The target was an anti-sigma factor antagonist from Chlamydiota.

Target sequence: MELREEKSGKAVIFFLKGRLDSTSSPEVEKRILEVIGEAIKHILLDFSALDYISSAGIRILVHCHKELEKKGGEIFLVSVPKPIENVLYITGFLPYFKIFEGKTQALEALSS

Starting nanobody, numbered sequentially like the target rather than by an antibody scheme: EVQLVESGGGLVQAGGSLRLSCVASGITDDDDIMAWYRQPPGNERDWVATIVDEIINYADSVKGRFTVSRDNAKNTLYLQMNSLEPEDTATYYCWDLENDIWGQGTLVTVSS

Predicted complex (target, then binder):
Amino acid sequence: MELREEKSGKAVIFFLKGRLDSTSSPEVEKRILEVIGEAIKHILLDFSALDYISSAGIRILVHCHKELEKKGGEIFLVSVPKPIENVLYITGFLPYFKIFEGKTQALEALSS
Amino acid sequence: EVQLVESGGGLVQAGGSLRLSCVASGITDDDDIMAWYRQPPGNERDWVATIVDEIINYADSVKGRFTVSRDNAKNTLYLQMNSLEPEDTATYYCWDLENDIWGQGTLVTVSS
């Protein structure tokens, strides 16, 4: 798993490459929660290079969503591969997240 | 190997209640994501509810009538079904996301 982050205005963008599983999820969650602790309310997760998500990965997405929701923020998912979108759909969590084709569209939605 | 066994189904009159159990055997992870699905006669499986730790998400059709709970000491997931309607007639299944394992189902019949 490779994790890169980039600040864009009042948002932070995380780029995930590889597998979001029980091995990689703790570090990803830690970084997201640290960003939430810095009063960032808008987080974009770029899934374009994400190959796989396990139950551990879904758990951290749901947990981080709830933590950000408490602070009036939200998580956007960007460039979600169909298999991963399907897992979110069949677990009932797809509506928790706004999904965008690319980071430009997601960042434009924040400016509205 | 993980196995799931549902029980508690039966015949009940409209307006009645049933509690379903799903007992997991084998090695399970306490942080597994689990869900309830149902399959009405002659139809496809429909999502009912998903549990992630203490977070529970329900399908709109069952909100306020169905409640999910978990007893980790017994490795058991429960579905409390109240105010049952004939449309709730289905075979109910529990599902473990990580292992992609389904139980064999328990039939619930709600008569008018």

All structures and outcomes described here were computed, and none has been checked by experiment.

## Variant 1: I33V + E98D

Computed binding went up with I33V + E98D. In CDR1, Val33 kept the isoleucine's contacts with target Ser55 and Ile58 and added a backbone hydrogen bond to Ser55. In CDR3, Asp98 hydrogen-bonded to Ser55 as the glutamate had. The shorter side chains may have let the loops settle around this serine, though their contributions were not separated. This variant became the baseline.

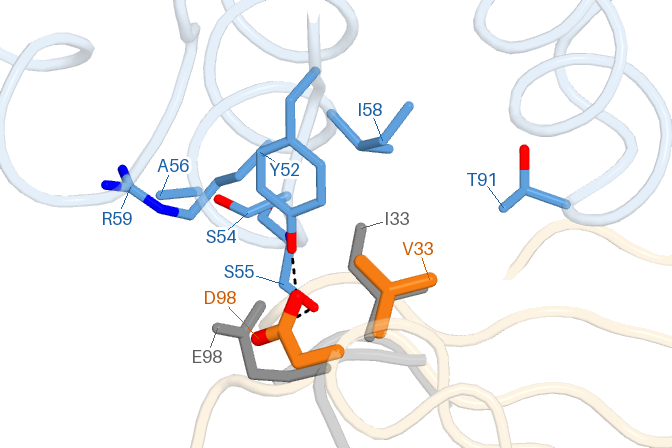
I33V + E98D near target Ser55 and Ile58, with old side chains in gray, new ones in orange and target residues in blue. Only one of the repeated predictions is pictured each time, with dashes for its possible hydrogen bonds; a bond that most other predictions lack is treated as absent in the text.

## Variant 2: T50G + D53E

The CDR2 pair T50G + D53E was predicted to diminish binding sharply. Thr50 had hydrogen-bonded to the backbone of target Thr91 and rested against Thr91 and Phe93, which glycine only grazed. Glu53 formed a salt bridge with target Arg59, but this apparently could not offset the missing threonine side chain.

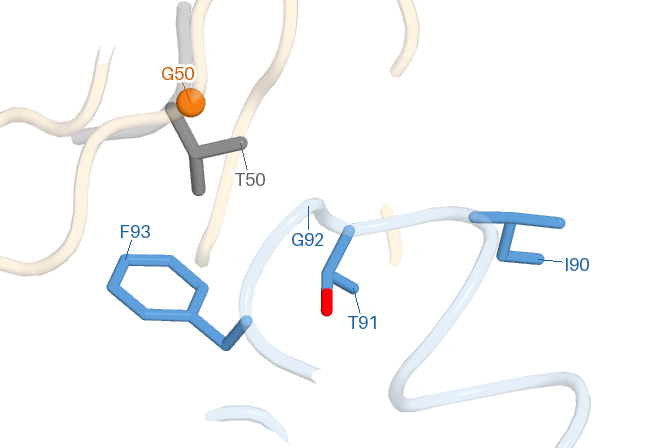
T50G beside target Thr91 and Phe93.

## Variant 3: V33F + T50G

V33F + T50G came out behind in the prediction. Gly50 had no lasting hold on the target, while Phe33 traded the valine's packing against target Ser55 and Ile58 for Thr91 and Phe93. The ring may have partly covered the surface that Thr50 vacated, but it did not replace the threonine's hydrogen bond.

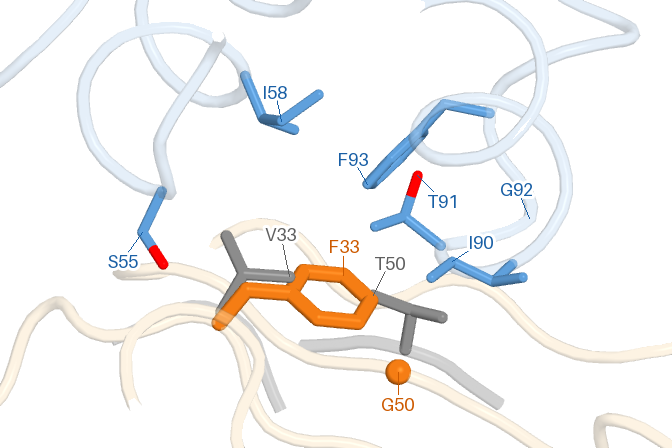
V33F + T50G with target Ser55, Ile58, Thr91 and Phe93.

## Variant 4: W95M

With W95M, the nanobody was predicted to bind far more weakly. Trp95 in CDR3 had lain against target Ile90 and Thr91, whereas methionine made no persistent contact. The binder shifted, and its Val33 lost target Ile58. A flexible chain was probably a poor replacement for the broad, rigid ring.

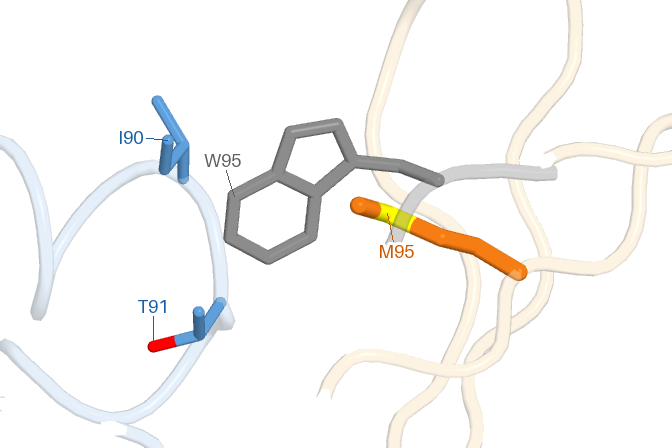
W95M next to target Ile90 and Thr91.

## Variant 5: I55R

I55R left computed binding about level. Ile55 in CDR2 had touched Val62 and Lys66 on a target helix. In a shifted pose, the arginine instead hydrogen-bonded to the backbone of target Thr91 and Gly92, while the binder's Val33 and Tyr37 lost contacts. Gains and losses seemed to cancel, and the baseline was retained.

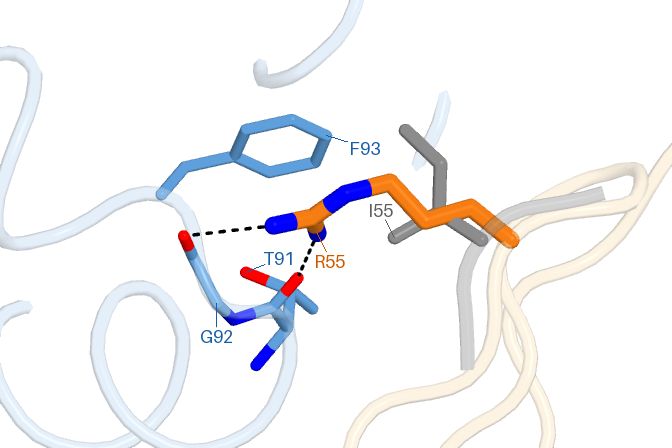
I55R near target Thr91, Gly92 and Phe93, with the old binder laid onto the new pose.

## Variant 6: N57D + D98N

N57D + D98N was inferior by the score. Asn57 in CDR2 had hydrogen-bonded to the backbone of target Gly92 and touched Phe93 and Tyr96; aspartate engaged only Tyr96. Unlike asparagine, it cannot donate a side-chain hydrogen bond to a backbone carbonyl. Asn98 still hydrogen-bonded to target Ser55 but no longer nestled against it, so either substitution could have been responsible.

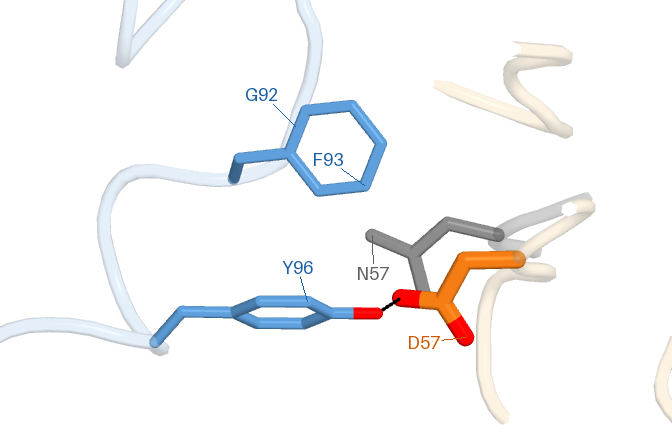
N57D with target Gly92, Phe93 and Tyr96.

## Variant 7: D31W

Computed binding went down with D31W. Asp31 in CDR1 had only brushed target Ser55, and the much larger tryptophan found no stable partner. The framework residue Tyr37 also lost its packing against target Ile90, but the contacts offered no clear explanation for the decline.

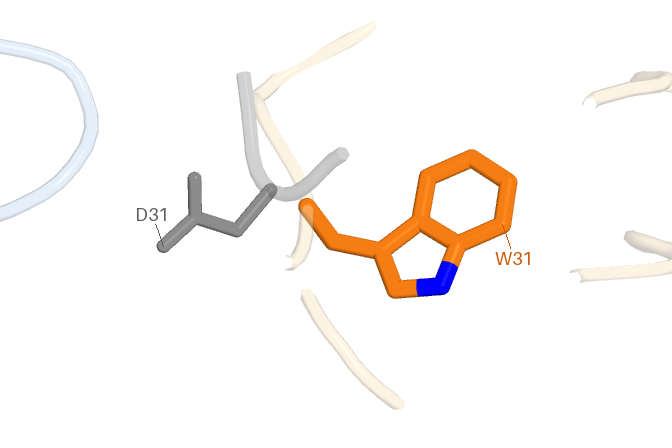
D31W, with no target residue close enough to be drawn.

## Variant 8: V52T + L97I

V52T + L97I fell far behind in the prediction. Val52 in CDR2 had sat against target Arg59 and Phe93, and Leu97 in CDR3 against target Ser55 and Val87. That packing disappeared as the pose shifted, leaving Thr52 skimming target Thr91 and Ile97 with a backbone hydrogen bond to target Tyr52. Added polarity at 52 or altered branching at 97 could have spoiled the fit.

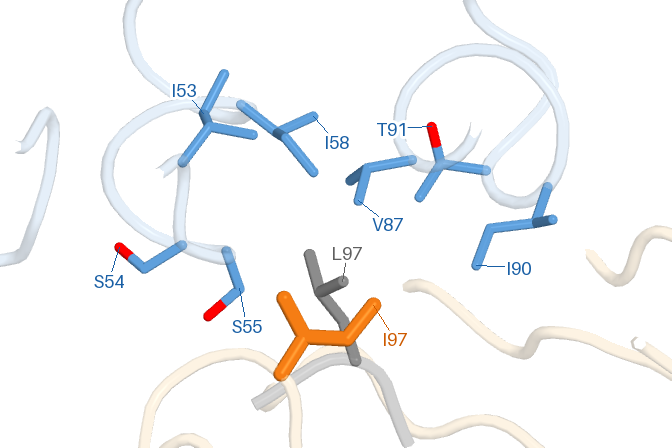
L97I among target Ser55, Ile58, Val87 and Thr91.

## Variant 9: L97A

L97A was predicted to diminish binding severely. No reliable pose emerged, so new contacts could not be assigned. Alanine's methyl group was presumably too short to fill the space that leucine had occupied between target Ser55 and Val87.

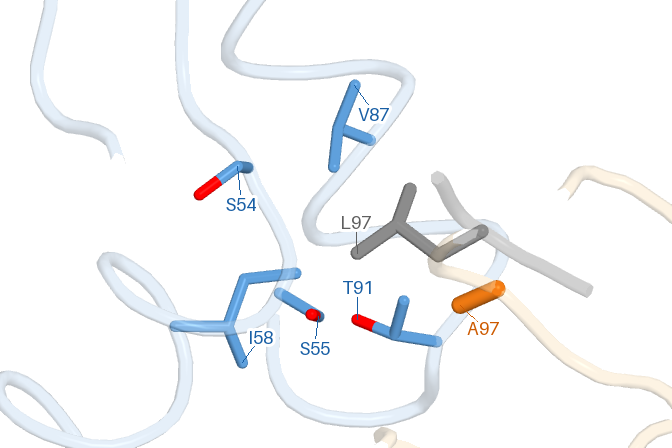
L97A near target Ser55 and Val87.

## Variant 10: V33D + L97I

V33D + L97I was far inferior by the score, and the binder could not be placed with confidence. Aspartate put a charge where Val33 had met the hydrophobic target Ile58, a likely penalty. Isoleucine at 97 had already appeared in one poorly scoring pair, however, so the loss could not be assigned to either substitution.

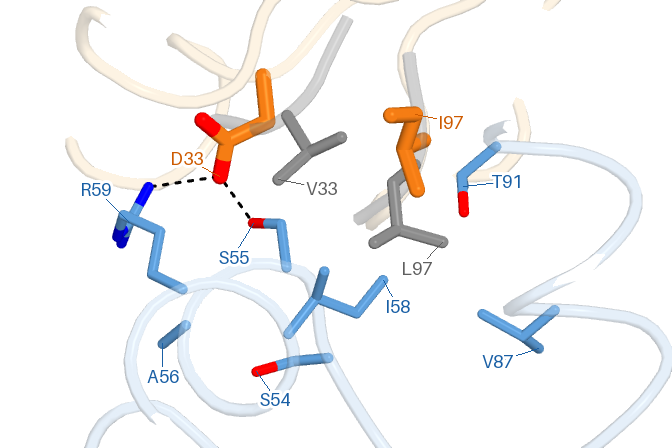
V33D + L97I with target Ser55, Ile58 and Val87.

## Variant 11: V52R

Computed binding went down steeply with V52R. The arginine still touched target Phe93 but lost the valine's contact with Arg59. The binder moved, breaking hydrogen bonds from its Val33 to target Ser55 and from its Tyr37 to target Ile90. A long, positive side chain probably fitted badly beside the target's own arginine.

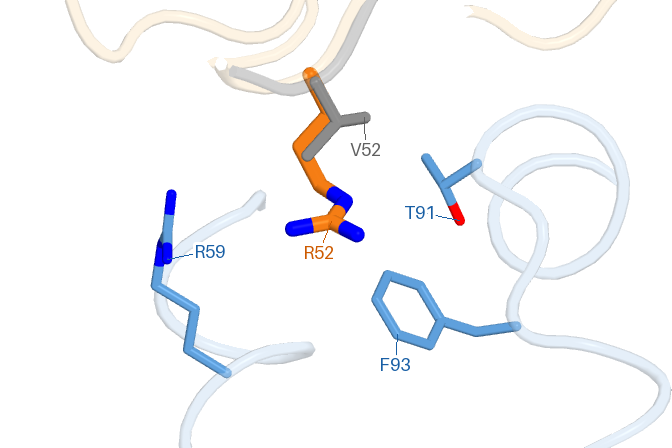
V52R near target Arg59 and Phe93, with the old binder laid onto the new pose.

## Variant 12: I56T

I56T was predicted to boost binding. Ile56 in CDR2 had made no consistent target contact, and threonine came only fleetingly near target Tyr96. Elsewhere, the binder's Val33 gained target Thr91 while its Tyr37 lost packing against target Ile90. These small changes did not explain the gain, which may have been indirect. The variant became the new baseline.

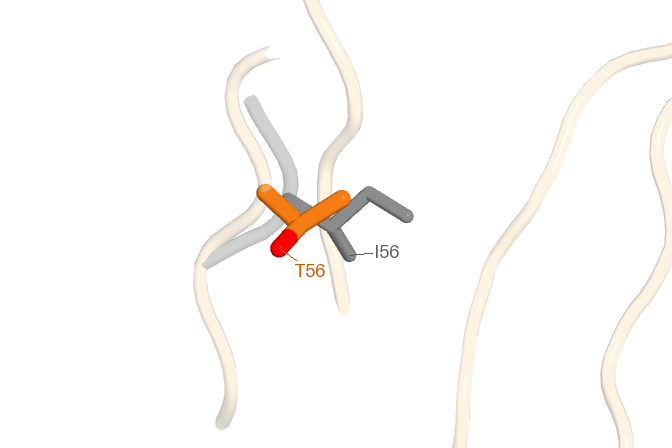
I56T, with no target residue near enough to be shown.

## Variant 13: T50I

The T50I variant was predicted to bind much more weakly. Isoleucine preserved the packing against target Thr91 and Phe93 but, having no hydroxyl, lost the hydrogen bond to the Thr91 backbone. The binder's Val33 and Asn57 also lost packing. Together with the glycine variants, this suggested that position 50 needed a small hydrogen-bonding side chain.

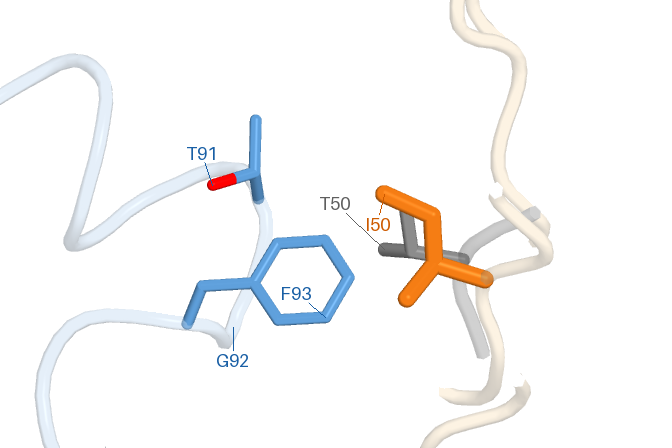
T50I beside target Thr91, Gly92 and Phe93.

## Variant 14: D32G + L97V

D32G + L97V came out far behind in the prediction. Position 32 in CDR1 hardly met target Ser55 as either aspartate or glycine. Val97 touched target Thr91 instead of Val87, the leucine's partner. The shorter reach fitted the earlier results at 97, although glycine might also have loosened CDR1.

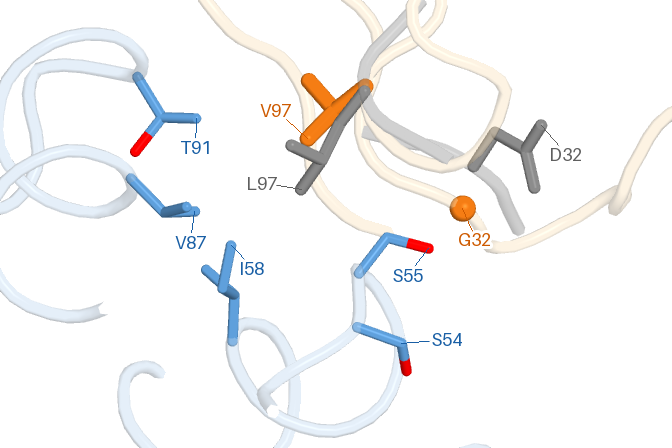
D32G + L97V with target Ser55, Val87 and Thr91.

## Variant 15: V33L

With V33L, the nanobody was predicted to bind more tightly. Leucine kept the valine's backbone hydrogen bond to target Ser55 and its contacts with Ser55, Ile58 and Thr91. In CDR2, Val52 gained target Ser55, Ile55 exchanged target Lys66 for Phe93, and Thr50 lost packing against target Thr91. Since the original isoleucine was the same size, leucine's shape probably mattered more than its bulk. This variant was carried forward as the baseline.

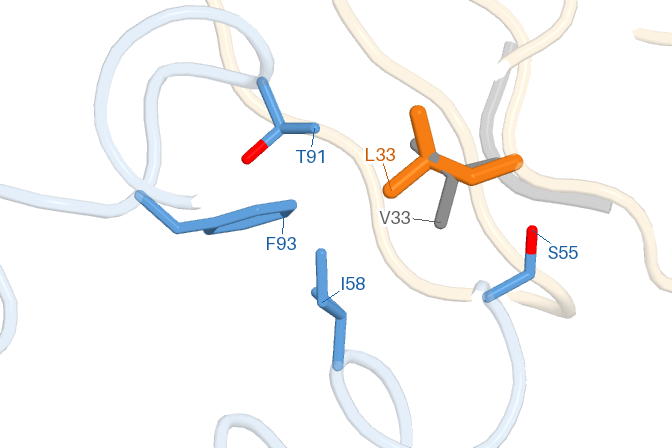
V33L among target Ser55, Ile58, Thr91 and Phe93.

## Variant 16: L33H

L33H made computed binding go down sharply and yielded no trustworthy pose. A rigid, polar ring presumably could not take over the leucine's fit against target Ser55, Ile58 and Thr91, in keeping with a preference for aliphatic side chains here.

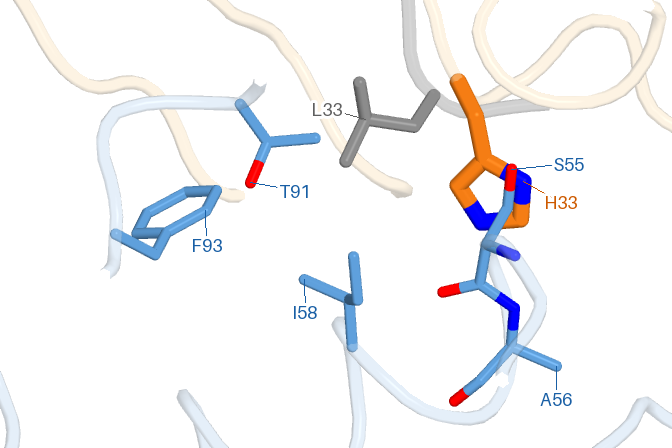
L33H near target Ser55, Ile58 and Thr91, with the variant laid onto the earlier design's pose.

## Variant 17: D53E

D53E was roughly even with the baseline by the score and was not kept. Glutamate retained the aspartate's contact with target Arg59 and added a salt bridge to it, as did the binder's Glu54, but Val52 lost target Phe93. Charge pairs often yield little when water competes for them. Although the baseline had changed since variant 2, this result pointed to T50G as the likelier cause of that loss.

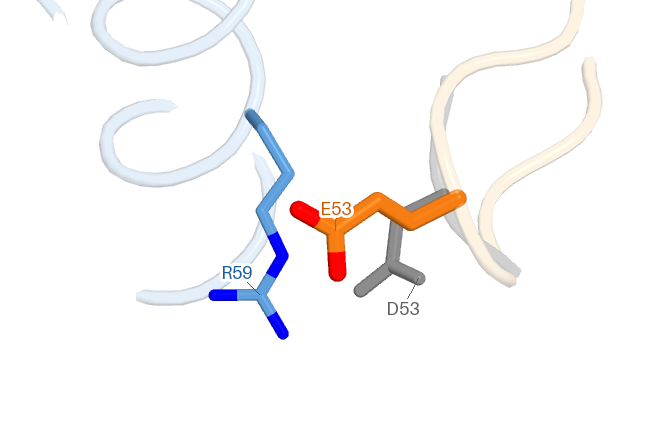
D53E beside target Arg59.

## What the predictions favored

The best design was variant 15, which differed from the start by I33L + I56T + E98D. It had a confidently modelled interface and was predicted to bind far more tightly than the starting nanobody.

Final sequence: EVQLVESGGGLVQAGGSLRLSCVASGITDDDDLMAWYRQPPGNERDWVATIVDEITNYADSVKGRFTVSRDNAKNTLYLQMNSLEPEDTATYYCWDLDNDIWGQGTLVTVSS

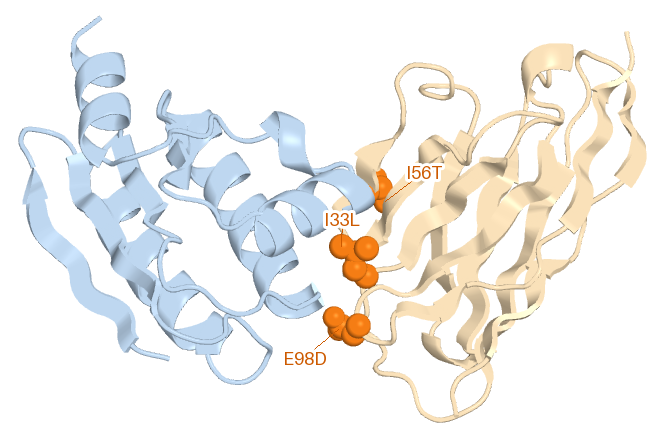
The final complex, with the target in pale blue, the binder in pale orange and side chains that differ from the start as orange spheres.

The modelled interface centered on the target's Ser55, Ile58 and Arg59 and its stretch from Val87 to Tyr96. The predictions favored closely fitting nonpolar side chains on the binder: leucine at 33 against target Ile58 and Thr91, valine at 52 against Arg59 and Phe93, tryptophan at 95 against Ile90 and Thr91, and leucine at 97 reaching Val87.

Hydrogen bonds to the target backbone complemented this packing. The binder's Tyr37, Thr50 and Asn57 bonded to target Ile90, Thr91 and Gly92, respectively, and its Asp98 to target Ser55. The evidence was strongest for Thr50; Tyr37 was never varied, and positions 57 and 98 changed only in pairs. Threonine was favored at 56 despite scant contact.

The predictions argued against histidine at binder position 33, tryptophan at 31, arginine at 52, loss of the hydroxyl at 50, and smaller side chains at 95 or 97. Extra salt bridges to target Arg59 brought no computed advantage, and the better-scoring designs kept their aliphatic packing and backbone hydrogen bonds together.